# Single-residue edits to a nanobody against a bacterial macro domain-containing protein

The target, a bacterial macro domain-containing protein: MGENEIFVFGSNVNGYHGGGAARFAMNNFGAVWGNGEGLQGSSYAIPTMEGLDNMQNAVKRFYLFARAHENYKFYVTPIACGIAGYKPEEIAPMFLEIAHLDNVFLPLSFWKVLTDKMLQL

The starting nanobody, numbered sequentially along its chain: QVQLVESGGGLVQAGASLRLSCAASGSISSIRTKAMGWYRQAPGKQRELVAAIIMEFGLTNYADSVKGRFTISRDRAKNMVYLQMNSLKPEDTAVYYCNFYQFDDEEDDESWGQGTQVTVSS

In silico complex, binder last:
């Protein structure tokens, strides 16, 4: 892992990193138990479990953070999406502005949605 | 449900190189994020992380003791991971285990290989 590479994962607001991507981030990238949002170690937590409005606000805060930290590369998991989660069509549009940043790398499932949306314009 | 097949271990002299390979097959999720990597366990010691890579992005994590000497790489299409081990030292002697991990925000699933012996003589 490069020193400026950041693993971006979905979290609950309280930072209870007991499973899934959050547990992986704790074990591998220095995520901190009890810290539910923002840079922690070589990871960044986005709160995803408190409803879509709260998630959209958290994604906007991530956008502002990533834009202000051009020296970091952010690798975004398909946050909030999973077997029992939201579909990419519901979440990926929140990342439209972020997709224009050179230092943020989105998962393929989000890019498929965003690319389809751009072509409809 | 995910099976791992490891290869490439052996006995070498200090300073030599080895390359480990691991192939994953079985119930690999197309939706979840996938990571593969290597752990090692020397006699009388706990199993420790050596290197891991996120298959979708190529993002890596290395133990401090192997940084600059070992390189992990992957072939996403074949679900394979490789560990190039250069400048081997006697303290690298261990059984090396392939690890497969898949996750989403809430759940994860982990699988281990059978292990392959790496022995580095002084």
């Amino acid at each position: 892992m490069g020193e400026n590479e950041i693993f971006v994962f979905g979290s609950n607001v309280n930072g209870y990193h007991g499973g899934g991507a959050a547990r992986f981030a704790m074990n591998n990238f220095g995520a901190v138990w009890g810290n539910g949002e923002g840079l922690q170690g070589s990871s960044y937590a986005i709160p995803t479990m408190e409803g879509l409005d709260n998630m959209q606000n958290a994604v906007k805060r991530f956008y502002l953070f990533a834009r202000a930290h051009e020296n970091y590369k952010f690798y975004v998991t398909p946050i909030a999406c999973g077997i029992a989660g939201y579909k990419p069509e519901e979440i990926a549009p929140m990342f439209l502005e972020i997709a224009h940043l050179d230092n943020v790398f989105l998962p393929l499932s989000f890019w498929k949605v965003l690319t389809d949306k751009m072509l409809q314009l | 449900q995910v099976q791992l097949v490891e290869s490439g271990g052996g006995l070498v002299q200090a300073g030599a190189s080895l390359r480990l390979s691991c192939a994953a097959s079985g119930s690999i999720s197309s939706i979840r994020t996938k990571a593969m990597g290597w752990y090692r366990q020397a006699p009388g010691k706990q199993r420790e992380l050596v290197a891991a890579i996120i298959m979708e992005f190529g993002l890596t994590n290395y133990a401090d003791s192997v940084k600059g000497r070992f390189t992990i790489s992957r072939d996403r299409a074949k679900n394979m991971v490789y560990l190039q081990m250069n400048s081997l030292k006697p303290e690298d002697t261990a059984v090396y285990y392939c690890n497969f991990y898949q996750f989403d925000d809430e759940e994860d699933d982990e699988s281990w290989g059978q292990g392959t012996q790496v022995t580095v003589s002084s």

All structures and effects on binding described here were predicted by computation rather than measured.

## 1. Ala35Tyr

The Ala35Tyr mutant ranked about level with the starting design, which remained the working design. Alanine and tyrosine at this CDR1 position both touched target Phe24, while contacts elsewhere were both gained and lost. The site apparently had room for a ring but did not reward one.

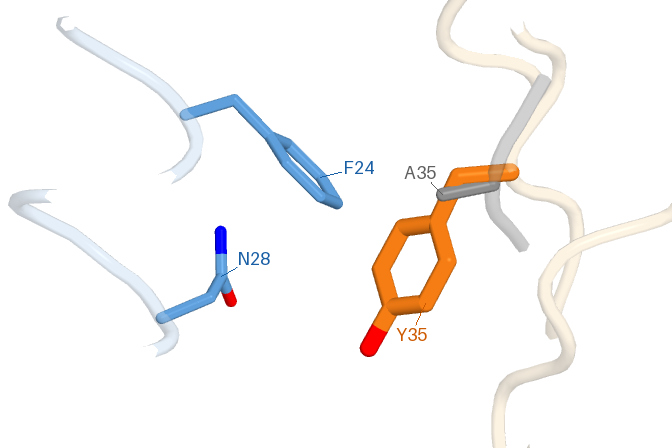
Ala35Tyr beside target Phe24 and Asn28, with the old side chain gray, the new one orange and target residues blue. In every panel, a dashed line is a polar contact in that particular model; the text follows the consensus of the predictions, so the two can differ.

## 2. Phe103Tyr

Phe103Tyr, in CDR3, underperformed badly in silico and was discarded. The phenylalanine had sat among target Phe7, Gly20, Ala21 and Phe24, whereas the mutant could not be placed reliably on the target. This largely nonpolar pocket may have offered the added hydroxyl neither space nor a hydrogen-bond partner.

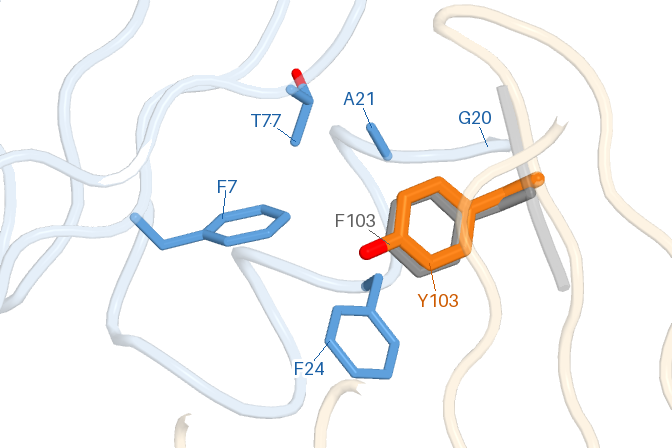
Phe103Tyr with target Phe7, Gly20, Ala21, Phe24 and Thr77.

## 3. Leu59Tyr

Predicted affinity fell sharply with Leu59Tyr, and the edit was dropped. This CDR2 leucine had lain against target Met1, Glu5, Phe7 and Tyr75. Tyrosine kept only Met1 and reached Phe29 instead, while binder Asn61 lost its hydrogen bonds to target Asn28. The ring probably fitted the leucine's space poorly.

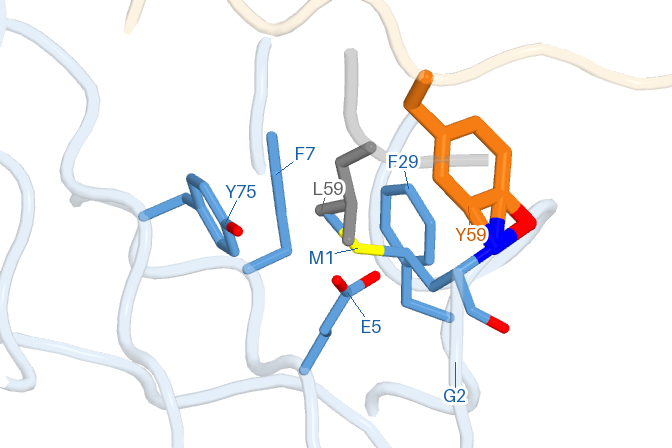
Leu59Tyr with target Met1, Gly2, Glu5, Phe7, Phe29 and Tyr75.

## 4. Ala35Gly

The Ala35Gly mutant was expected to be a weaker binder than the working design, so alanine stayed. Without the methyl group, the position no longer made consistent contact with target Phe24. Together with the tolerated tyrosine, this suggested that some side chain was needed there, although glycine may also have loosened the backbone.

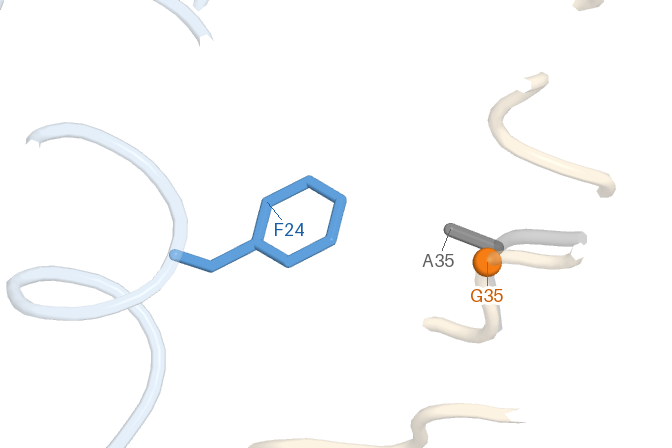
Ala35Gly next to target Phe24.

## 5. Tyr101Phe

Tyr101Phe outperformed the working design in silico and replaced it. The CDR3 tyrosine had hydrogen-bonded to target Arg23 and rested against Phe24. Phenylalanine touched both residues without the hydrogen bond. That bond was apparently dispensable, perhaps because it did not repay the cost of stripping water from the hydroxyl.

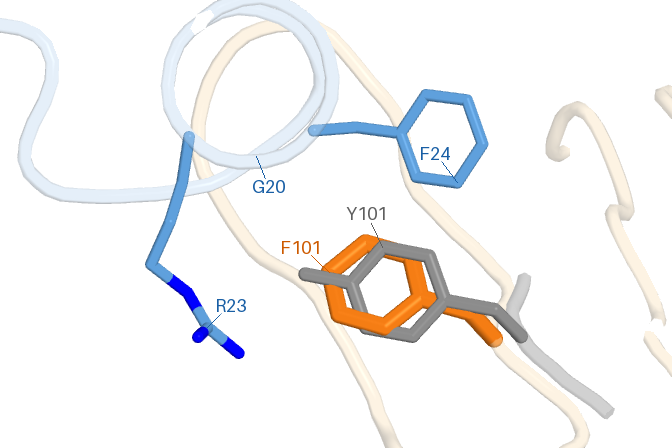
Tyr101Phe with target Gly20, Arg23 and Phe24.

## 6. Asp105His

Asp105His ranked worse and was not kept. The CDR3 aspartate had contacted target Gly10 and Ile79 and hydrogen-bonded to Thr48 and the Ala80 backbone. Histidine preserved the Ala80 bond and added a backbone hydrogen bond with Cys81, but lost the rest. A compact carboxylate seemed to suit this site better than an imidazole ring.

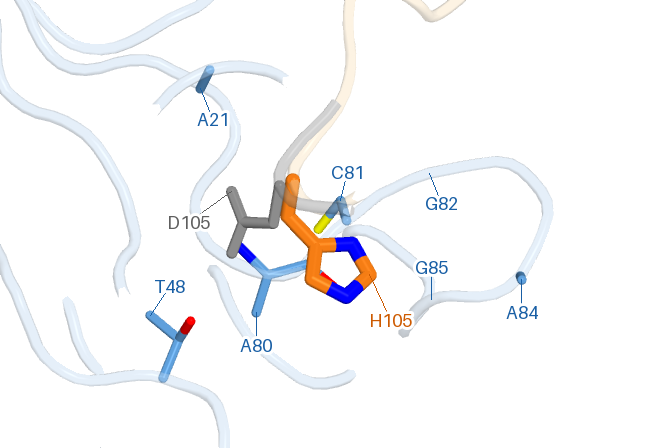
Asp105His with target Ala21, Thr48, Ala80, Cys81, Gly82, Ala84 and Gly85.

## 7. Leu59His

With Leu59His, the model predicted a much weaker binder, and leucine was retained. Histidine still touched target Glu5 and Tyr75 but left Met1 and Phe7, and binder Thr60 lost its backbone pairing with target Met1. Like tyrosine, this flat, more polar side chain seemed a poor substitute for a branched aliphatic one.

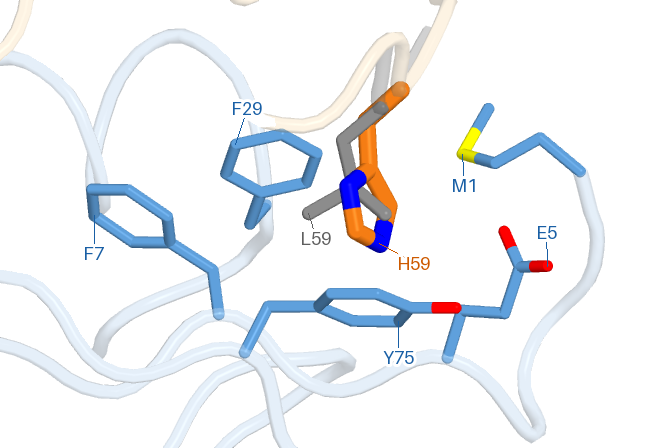
Leu59His with target Met1, Glu5, Phe7, Phe29 and Tyr75.

## 8. Arg32Leu

Predicted affinity rose with Arg32Leu, which joined Tyr101Phe in the working design. Both side chains at this CDR1 position touched target Ile83, and binder Glu106 gained a backbone hydrogen bond with target Gly20. Leucine was plausibly a better neighbor for isoleucine than a long, charged arginine, although the benefit may have been indirect.

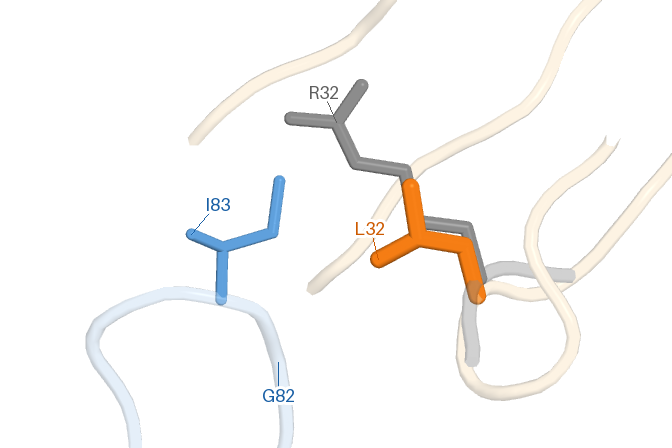
Arg32Leu near target Gly82 and Ile83.

## 9. Phe57Asn

Phe57Asn left predicted affinity essentially unchanged and was not adopted. In the working design, this CDR2 phenylalanine spanned target Tyr75, Val76, Leu106 and Pro107, whereas asparagine reached only Tyr75. Binder Asn61 gained contact with target Phe29, but other contacts disappeared, and the structure did not explain why the losses cost so little.

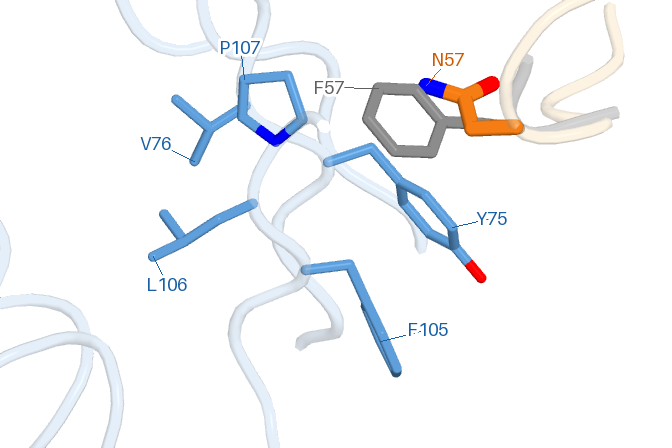
Phe57Asn with target Tyr75, Val76, Phe105, Leu106 and Pro107.

## 10. Phe103Ile

The Phe103Ile mutant ranked far below the working design and was set aside. Isoleucine maintained contact with target Phe7, Ala21 and Phe24 but not Gly20, and CDR1 shifted toward target Thr77 and Pro78. Given the tyrosine result, the pocket appeared to require the shape of a plain phenyl ring as well as its hydrophobicity.

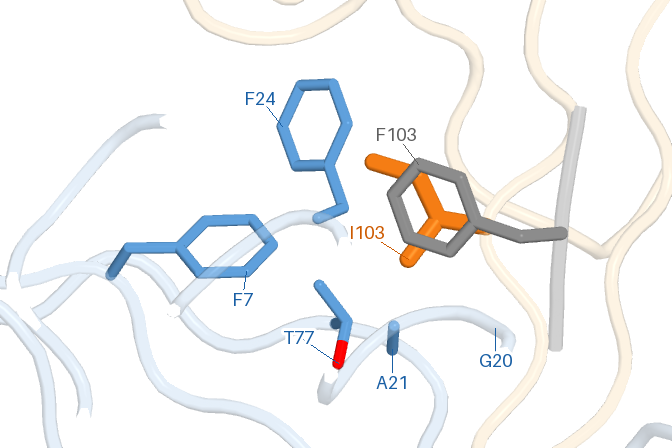
Phe103Ile with target Phe7, Gly20, Ala21, Phe24 and Thr77.

## 11. Ile54Leu

Ile54Leu performed much like the working design in silico, so isoleucine stayed. Either isomer at this CDR2 position nestled against target Phe7, Phe24 and Phe29. This aromatic cluster seemed to accept an aliphatic side chain of that size wherever it branched.

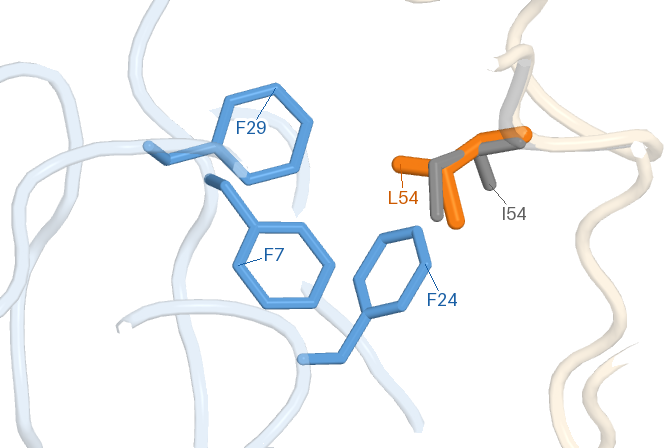
Ile54Leu against target Phe7, Phe24 and Phe29.

## 12. Asp104Val

Asp104Val caused a large fall in predicted affinity and was rejected. The CDR3 aspartate had touched target Gly82 and hydrogen-bonded to the backbones of Ala21 and Ile83. Valine lay against Pro78, Ile79 and Cys81 instead, and the Ala21 bond passed to binder Asp105. Replacing the carboxylate with a branched hydrocarbon probably displaced the loop.

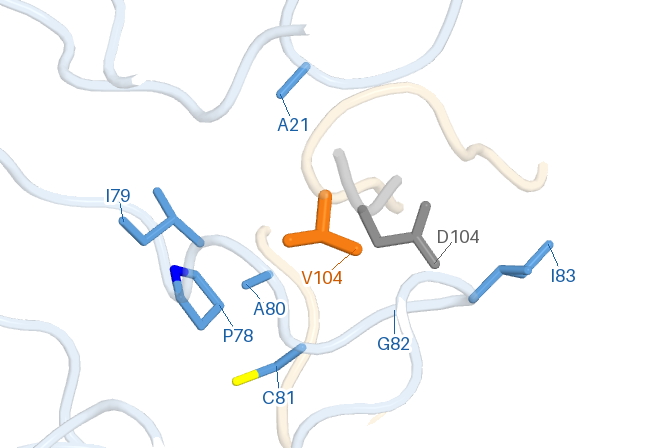
Asp104Val with target Ala21, Pro78, Ile79, Ala80, Cys81, Gly82 and Ile83.

## 13. Phe101Thr

The Phe101Thr mutant was expected to be a stronger binder and became the working design, with Leu32 retained. Threonine gave up the ring's contacts with target Arg23 and Phe24 and formed no lasting ones, while binder Asp104 lost its hydrogen bond to target Ile83. These changes did not explain the gain. Since tyrosine, phenylalanine and threonine ranked progressively better, less bulk may have helped CDR3 settle.

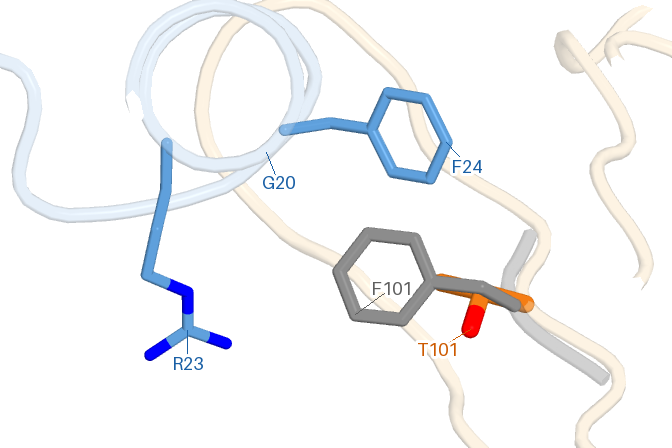
Phe101Thr with target Gly20, Arg23 and Phe24.

## 14. Phe57Pro

Phe57Pro ranked far worse and was not carried forward. Proline touched target Tyr75 but lost Val76, Leu106 and Pro107. Because asparagine had shed the same contacts without penalty, the likelier cause was proline's constraint on the CDR2 backbone.

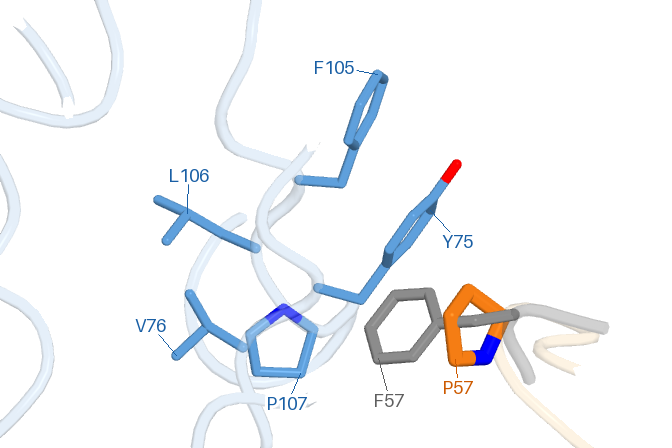
Phe57Pro with target Tyr75, Val76, Phe105, Leu106 and Pro107.

## 15. Glu106Gln

Glu106Gln made no appreciable difference in silico, and glutamate remained. Both residues at this CDR3 position leaned on target Met49 and formed a backbone hydrogen bond with Gly20. Neither interaction required a negative charge, which probably explained the tolerance.

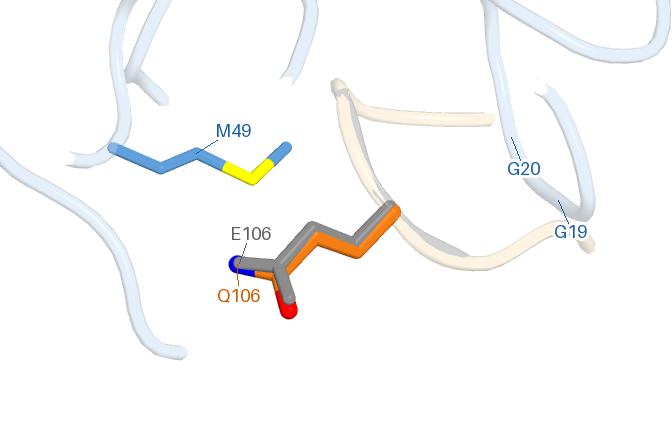
Glu106Gln with target Gly19, Gly20 and Met49.

## 16. Asp105Leu

Predicted affinity dropped steeply with Asp105Leu, leaving the working design unchanged. Leucine could not reproduce the side-chain hydrogen bonding to target Thr48 and Ala80, and moved to Gly82 and Ile83. Binder Phe103 also lost target Phe7, and binder Asp104 its bond to target Ala21. Histidine had kept some polar bonding and suffered less, suggesting that these bonds anchored CDR3.

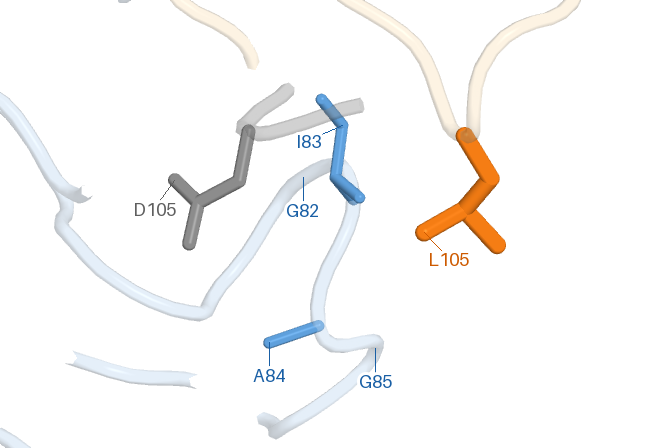
Asp105Leu with target Gly82, Ile83, Ala84 and Gly85, the old binder laid onto the new pose.

## 17. Phe57Ile

Phe57Ile underperformed the working design in silico and was dropped. Isoleucine retained only target Tyr75, and binder Glu56 lost both its contact with target Pro107 and its hydrogen bond to the Leu108 backbone. Asparagine had been tolerated with the same reduced footprint, so the loop may have been sensitive to the backbone restrictions that isoleucine and proline impose.

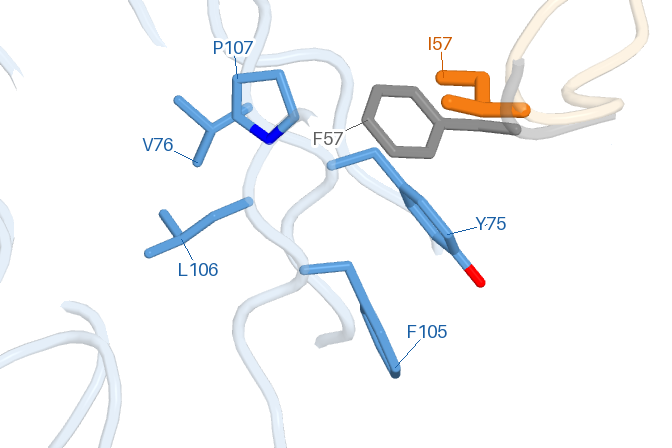
Phe57Ile with target Tyr75, Val76, Phe105, Leu106 and Pro107.

## The final design and what the target favors

The best design combined Arg32Leu + Tyr101Thr. It ranked far better than the starting nanobody, and its interface was predicted with confidence.

Final sequence: QVQLVESGGGLVQAGASLRLSCAASGSISSILTKAMGWYRQAPGKQRELVAAIIMEFGLTNYADSVKGRFTISRDRAKNMVYLQMNSLKPEDTAVYYCNFTQFDDEEDDESWGQGTQVTVSS

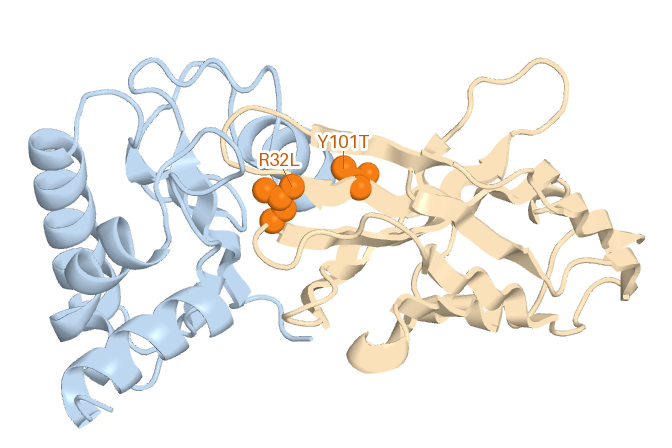
The final complex, with the target pale blue, the binder pale orange and the side chains that differ from the start as orange spheres.

The predictions favored a nonpolar core against the target's aromatic face: phenylalanine at binder position 103, between target Phe7 and Phe24, leucine at 59, and isoleucine or leucine at 54. Alanine sufficed at binder position 35, while 57 accepted phenylalanine or asparagine.

Along the target's glycine-rich loops, the predictions favored aspartate at binder positions 104 and 105, with hydrogen bonds to target Ala21, Thr48 and Ala80. Binder position 106 took glutamate or glutamine. Binder Asp108 formed a salt bridge with target Arg23, and binder Asn61 hydrogen-bonded to target Asn28, but neither was tested by an edit.

The substitutions to avoid in the binder were tyrosine or isoleucine at 103, polar rings at 59, hydrophobic residues at 104 or 105, histidine at 105, proline or isoleucine at 57, and glycine at 35. The predicted gains came from smaller, uncharged residues at 32 and 101, neither of which was a steady contact in the final complex. The predictions thus favored preserving the anchors and trimming the side chains around them.